Engineer: A phenylalanine on a strand of the target, a YopX family protein from the Bacillus cereus group, offers its ring to our nanobody.

The target is: MFSTVYDIRFKGLSLDGKWFEGLVDFKHVGQTVATFIDKHQVKKDTVGQYIGMDGAKGELLYVGDVVKVEYKEFGKVPAVIEWDRESRSIKLAVYDNVKAIGDKPYDTMTLEGFMDGDLERIGNVHSDADKAVWGA

The starting nanobody is: QVQLVESGGGLVQPGGSLRLSCAASGSGGLVLLMGWYRQAPGEQRESVASMLYGGKTTYADSVKGRFTISRDNAKNTVALQMNSLKPEDTAVYYCHALILTRKGIREYWGQGTQVTVSS

Structure prediction before any mutation:
Amino acid sequence: MFSTVYDIRFKGLSLDGKWFEGLVDFKHVGQTVATFIDKHQVKKDTVGQYIGMDGAKGELLYVGDVVKVEYKEFGKVPAVIEWDRESRSIKLAVYDNVKAIGDKPYDTMTLEGFMDGDLERIGNVHSDADKAVWGA
Amino acid sequence: QVQLVESGGGLVQPGGSLRLSCAASGSGGLVLLMGWYRQAPGEQRESVASMLYGGKTTYADSVKGRFTISRDNAKNTVALQMNSLKPEDTAVYYCHALILTRKGIREYWGQGTQVTVSS
């Protein structure tokens, strides 16, 4: 029954550019609320939830991660793991190339049929280092 | 669209009680924190009470033992039971929520409800 405690996880990017993973908490600091993951302060706009799936290198995959996926006849293309409000499900927002990330996606794909290890994570939409490589 | 809908404010005599309620409607993500802030005239807004998604509660020292935050599990609703009210509790009370969306954690505020404690 309680074997799923480890399934509730988040990651977020700290002010100095480091990623932290774990449970999220908040502390009131003056008139504002600071966001923490595993006791480290993170930027609230970078927080993403674990999707319940591991990547090709055994890493946990989170909303906001960018993965490579085989897409039709185009070969491997970048896709962003997104929570889709309309369908209330996690989907892959497919892009023509990494430079297009942040614009309108070319297509979306369901996660149906993907297994642990199928998706190779190549970055995250909130990483400043990845943004410098991909543009934006 | 996320909307926070408040109710329950009003005028009460010192020593009285009020119950505030807030419902998060149209939430398109995971509600991580819900709670209450207040702002008295000429003062900065301050946290009063909050409840984390796991049930942990936090209270301002000035209200501890007098105010109780609780969750109505059926509908993403939190309530603030305010007992032993004092004139110092007079303020506009705002519902506050932190909700995880596709753009990260976003902050939402209710319109506010006036609580006046006066003899």

Analyst: Every structure and binding effect here is computed, not measured. Numbering is sequential along each chain, not an antibody scheme. Substituted positions are the binder's, and the residues they touch are the target's.

Engineer: The first round changes L to N at position 33, Y to R at 53, K to S at 103 and R to E at 106. L33 packs on F26, Y53 packs against V24 and hydrogen-bonds to its backbone, K103 grazes D45, and R106 has no stable partner.

Analyst: Predicted affinity is far lower, with no reliable pose. Losing hydrophobic cover for the target's F26 and V24 may contribute.

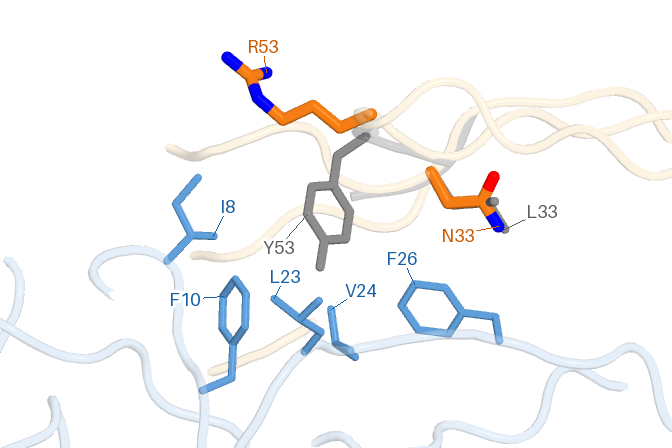
Y to R at 53 and L to N at 33, overlaid on the earlier pose near target V24 and F26, with old side chains gray, new ones orange and target residues blue. Each close-up shows one of several predicted models, with close polar atoms joined by dashes; some don't hold up in repeat predictions, and the text doesn't count them.

Engineer: What about L to R at position 32, where CDR1 leans on F10 and F26?

Analyst: This is expected to be a much weaker binder, and it finds no convincing placement. A charge probably sits poorly against those aromatic rings.

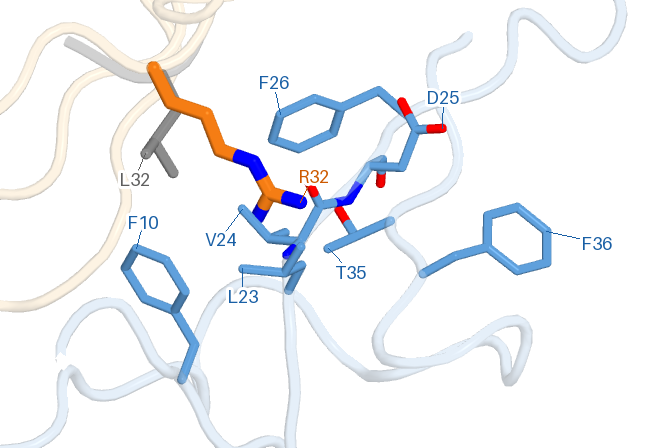
L to R at 32, overlaid on the earlier pose near target F10 and F26.

Engineer: Take G to F at position 28, L to W at 33, S to T at 50 and K to H at 56. G28 brushes W83 and R85, L33 meets F26, S50 skims H28, and K56 salt-bridges to D25.

Analyst: The modelled interface deteriorates sharply, leaving the pose uncertain. Added bulk or the loss of lysine's charge could be responsible.

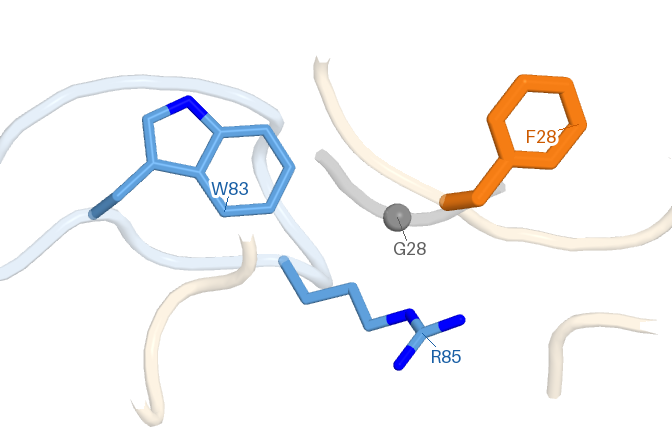
G to F at 28, overlaid on the earlier pose near target W83 and R85.

Engineer: Consider S to Y at position 27, G to M at 29, Y to V at 53 and I to D at 105. S27 grazes R85 and R88, G29 grazes W83, and Y53 holds V24. I105 packs on F26 and V47 and bonds backbone to backbone with K44.

Analyst: The set is predicted to be very damaging, with no dependable pose. Aspartate in a hydrophobic spot is one suspect.

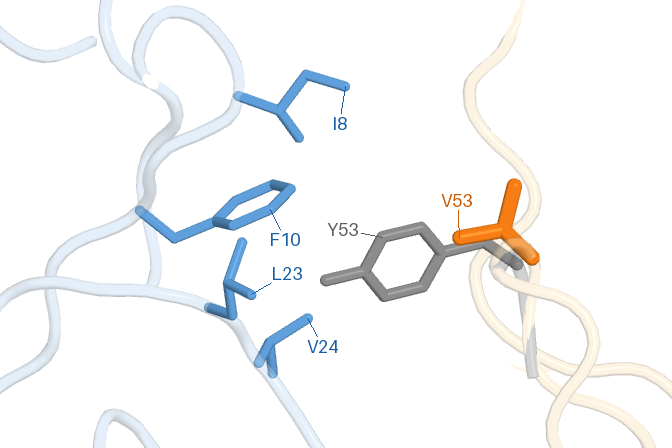
Y to V at 53, overlaid on the earlier pose near target V24.

Engineer: And G to S at position 28 alone, beside W83 and R85?

Analyst: Predicted affinity is lower and the placement is uncertain. Such light contacts don't explain it; CDR1 may need glycine's backbone freedom.

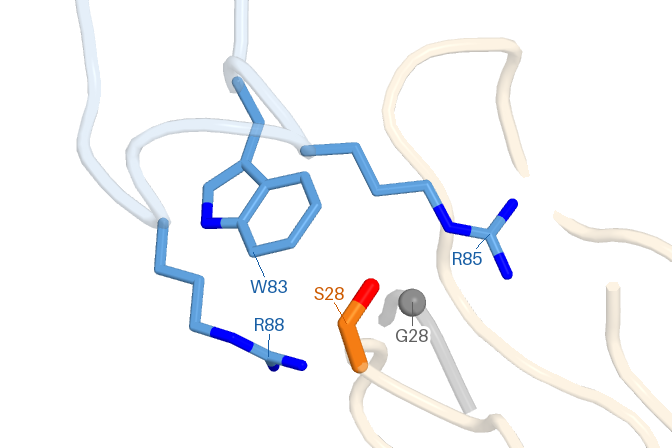
G to S at 28, overlaid on the earlier pose near target W83 and R85.

Engineer: How about L to G at position 52, where CDR2 rests on F26?

Analyst: It is expected to be a weaker binder. Glycine makes no lasting contact, the pose shifts, and binder L30 meets target W134. Removing the whole side chain probably costs packing and loosens the loop.

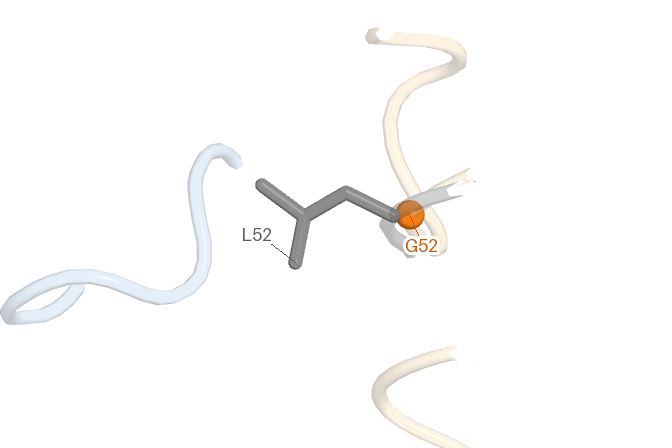
L to G at 52, with the old binder overlaid on the new pose.

Engineer: Now S to R at position 50, L to Y at 98, R to Y at 102 and I to F at 105. S50 skims H28, L98 packs on F26 and V33, R102 salt-bridges to E82, and I105 covers F26 and V47.

Analyst: The modelled interface deteriorates badly, and no credible pose emerges. Several larger side chains together may crowd the site.

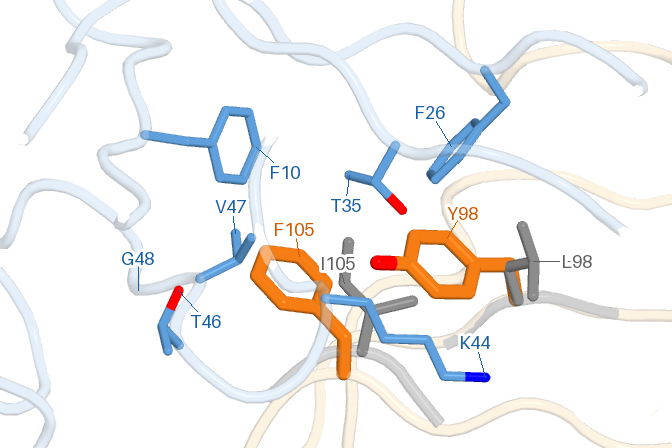
I to F at 105 and L to Y at 98, overlaid on the earlier pose near target F26 and V47.

Engineer: What of R to P at position 102, the partner of E82?

Analyst: That is predicted to be advantageous and becomes the running best. Proline packs on W83, and in the shifted pose binder L52 also reaches D25. Contact with tryptophan, or a stiffer CDR3, seems to outweigh the salt bridge.

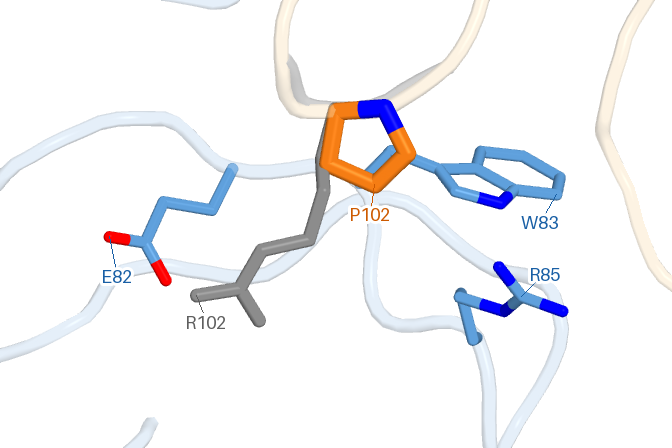
R to P at 102, with target E82, W83 and R85.

Engineer: On that design, take L to V at position 52, L to E at 98, L to Y at 100 and P to Q at 102. L52 touches D25 and F26; L98, F26 and V33; L100, F10, V47 and Q49; and P102, W83.

Analyst: Predicted affinity is higher, so all four substitutions enter the running best. E98 keeps F26 and salt-bridges to K44. Y100 packs on F10, G48, Q49 and W83 and hydrogen-bonds to the Q49 backbone. Q102 lies against W83 and R85, bonding to the W83 backbone. V52 only brushes its neighbors, and binder L30 leaves F10. Combining packing with polar bonds probably helps, though no single substitution can be credited.

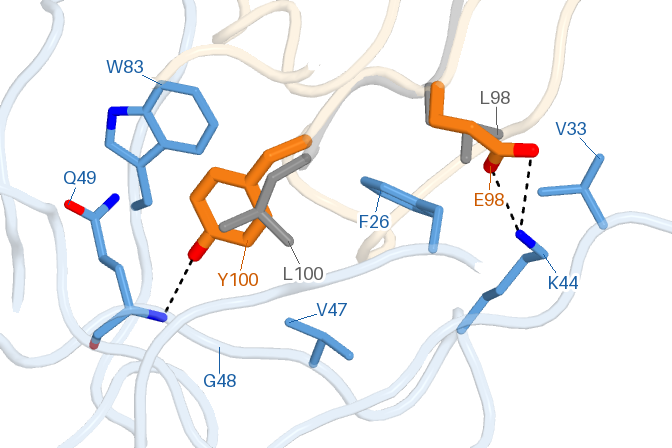
L to Y at 100 and L to E at 98, with target F26, K44, Q49 and W83.

Engineer: What about I to F at position 105 by itself? Isoleucine now packs on V24, F26, K44 and V47, with its backbone bond to K44.

Analyst: The modelled interface deteriorates greatly. Phenylalanine keeps those neighbors and adds T35, but the backbone bond disappears. As the pose shifts, binder Y37 gains Q31 and the T32 backbone, while Y100 loses W83. The ring may push the backbones apart.

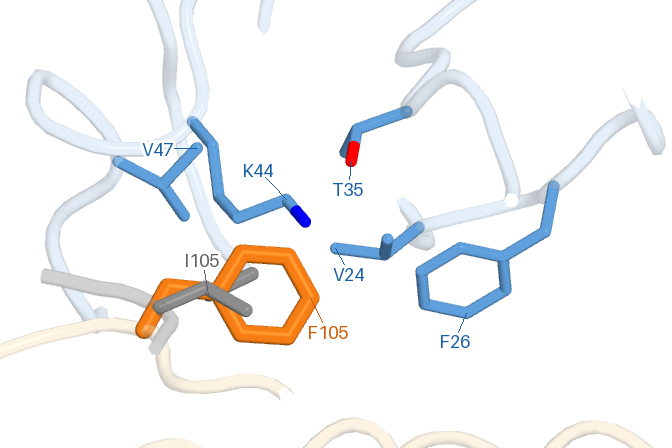
I to F at 105, with target F26, T35, K44 and V47.

Engineer: Consider G to V at position 28, V to P at 52, E to L at 98 and Y to L at 100. G28 grazes W83 and R85, V52 grazes D25 and F26, E98 pairs with K44, and Y100 grips F10 and Q49.

Analyst: A far weaker binder is expected, without a trustworthy pose. Leucine can make neither polar link, and the other substitutions may strain their loops.

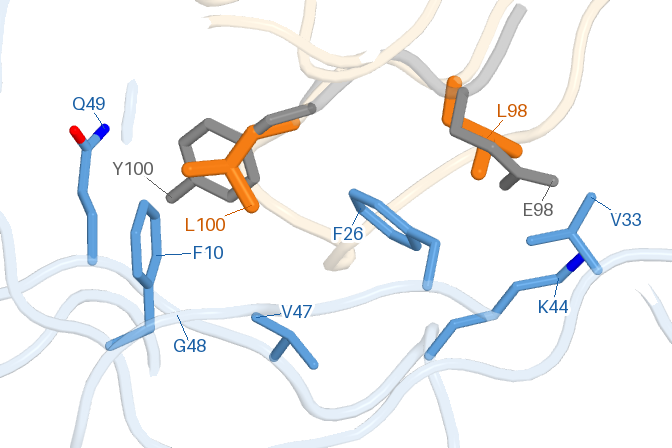
Y to L at 100 and E to L at 98, with target F10, F26, K44 and Q49.

Engineer: Take G to P at position 28, Y to R at 53, Y to F at 100 and Q to P at 102. G28 still brushes W83, Y53 now only skims F2, and Y100 and Q102 bond to the Q49 and W83 backbones.

Analyst: These are predicted to be highly damaging, and the placement is unresolved. Proline served earlier at 102, so the lost glycine or tyrosine hydroxyl seems a likelier cause.

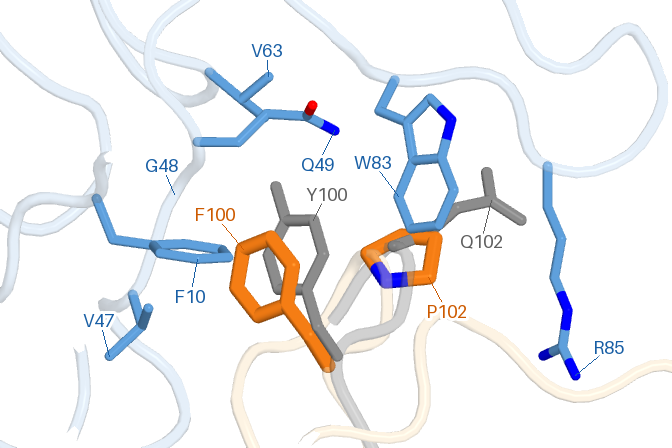
Y to F at 100 and Q to P at 102, overlaid on the earlier pose near target Q49 and W83.

Engineer: And S to Y at position 27, L to G at 30, Y to K at 100 and G to R at 104? Y100 packs around F10 and Q49. The rest touch lightly: S27 at R85, L30 at I8 and W83, and G104 at K44, D45 and V47.

Analyst: Predicted affinity is much lower, with no settled pose. Lysine probably replaces the ring poorly, and arginine may repel target K44.

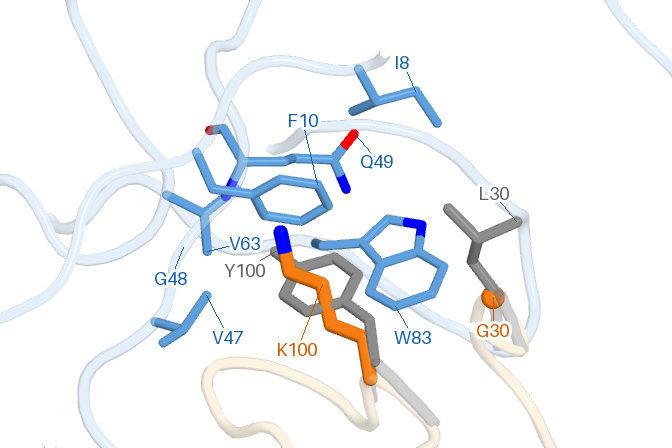
Y to K at 100 and L to G at 30, overlaid on the earlier pose near target F10, Q49 and W83.

Engineer: Now L to R at position 30, G to F at 55, E to I at 98 and I to P at 105. L30 grazes I8 and W83, G55 has no regular contact, and E98 and I105 both engage F26 and K44.

Analyst: The modelled interface deteriorates severely, and no pose is secure. Both links to K44 are plausibly lost, since isoleucine lacks a charge and proline lacks a backbone NH.

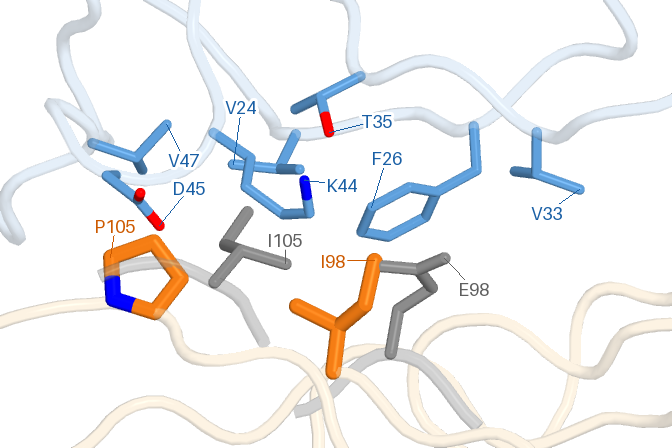
I to P at 105 and E to I at 98, with target F26, K44 and V47.

Engineer: What about V to A at position 31, which has no consistent target contact?

Analyst: This is expected to be a stronger binder and becomes the running best. Alanine makes no stable contact either. Binder Y37 gains packing on Q31 and a bond to the T32 backbone, binder E107 bonds to T32, and Y100 loses W83. The effect looks indirect, perhaps through CDR1 settling differently.

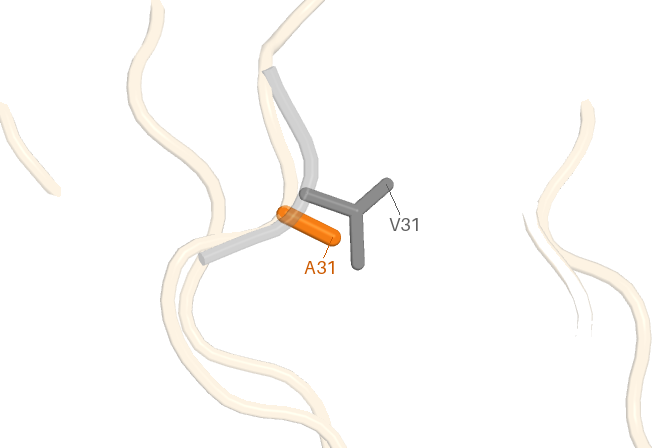
V to A at 31, with no target residue close enough to show.

Engineer: On that design, how does K to N at position 103 fare? Lysine only brushes D45.

Analyst: It is predicted to be tolerated, with little change, so the running best keeps lysine. Asparagine brushes D45 too, suggesting the charge contributes little.

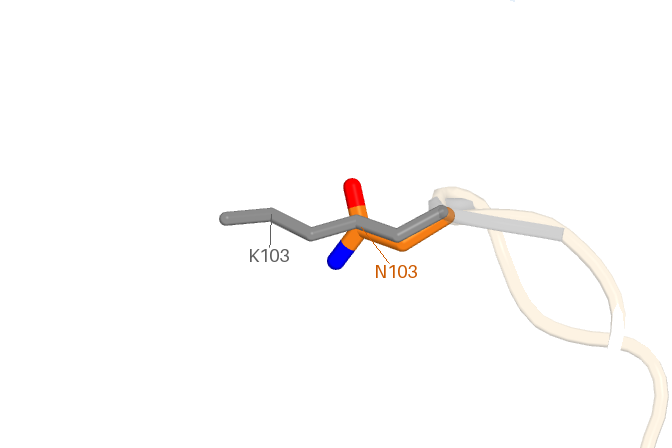
K to N at 103, with no target residue close enough to show.

Engineer: And Y to R at position 100? Tyrosine packs on F10, G48 and Q49 and bonds to the Q49 backbone.

Analyst: Predicted affinity is far lower, and no reliable pose remains. This patch accommodated leucine at the start, so it probably prefers an uncharged packing group.

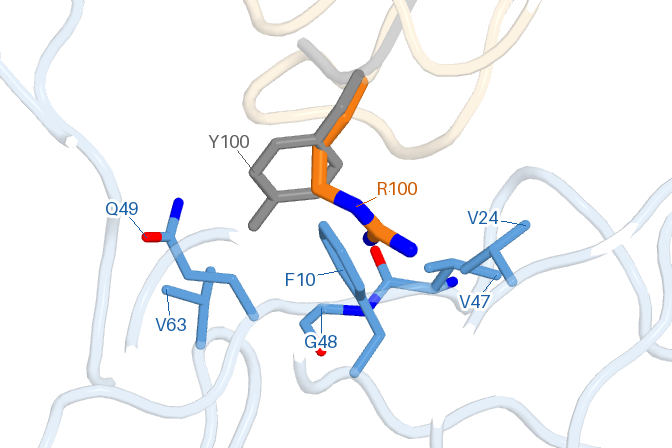
Y to R at 100, overlaid on the earlier pose near target F10 and Q49.

Engineer: Take L to N at position 33, E to L at 98, Y to L at 100 and R to E at 106. L33 and E98 pack on F26 and V33, E98 pairs with K44, Y100 holds F10 and Q49, and R106 has no stable partner.

Analyst: The combination is predicted to be very damaging. The binder docks differently, with L100 on target D96 and Y106, and the other new residues make no lasting contact. Weakening several anchors together probably releases the original site.

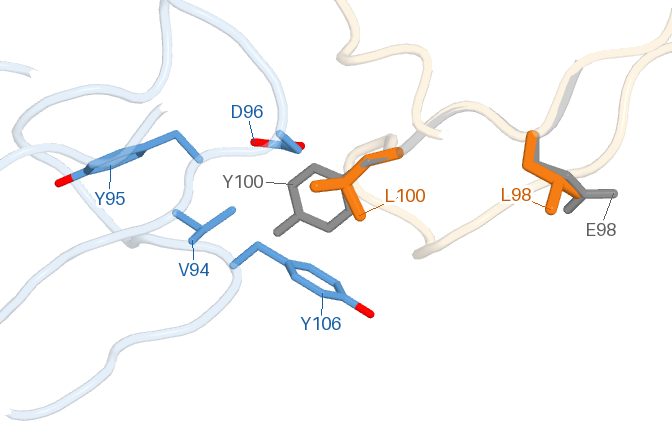
Y to L at 100 and E to L at 98 near target D96 and Y106, with the old binder overlaid on the new pose.

Engineer: Which design comes out best overall?

Analyst: The one from round 15, carrying A31, V52, E98, Y100 and Q102. Its predicted affinity is far higher than the start's, and its interface is modelled with confidence.

Its sequence is: QVQLVESGGGLVQPGGSLRLSCAASGSGGLALLMGWYRQAPGEQRESVASMVYGGKTTYADSVKGRFTISRDNAKNTVALQMNSLKPEDTAVYYCHAEIYTQKGIREYWGQGTQVTVSS

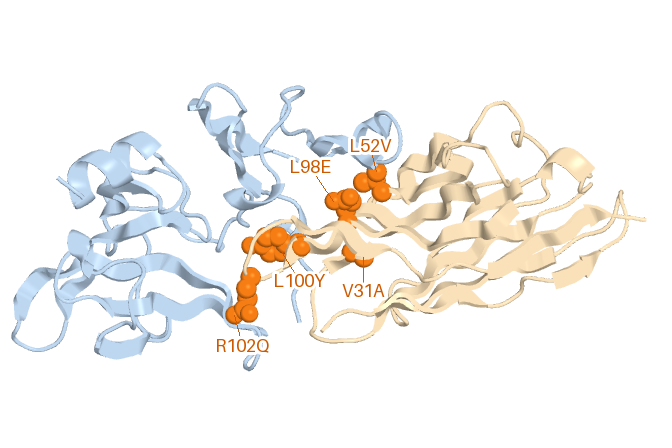
The final complex, target pale blue and binder pale orange, with side chains that differ from the start as orange spheres.

Engineer: What does this target want from a binder?

Analyst: The predictions favor leucines at binder positions 32 and 33 over the target's F10, F26 and V33, and isoleucine at 105 on V47, with its backbone bonded to K44. They favor a group combining glutamate at 98 for K44, tyrosine at 100 for F10 and Q49, and glutamine at 102 for W83. Around these, binder Y37, S47 and S50 bond to H28, Y37 and E107 to T32, K56 to D25, and S27 to R85. Small residues suit 28 and 31: glycine and alanine respectively. The predictions disfavor arginine at 32 or 100, phenylalanine at 105 and glycine at 52.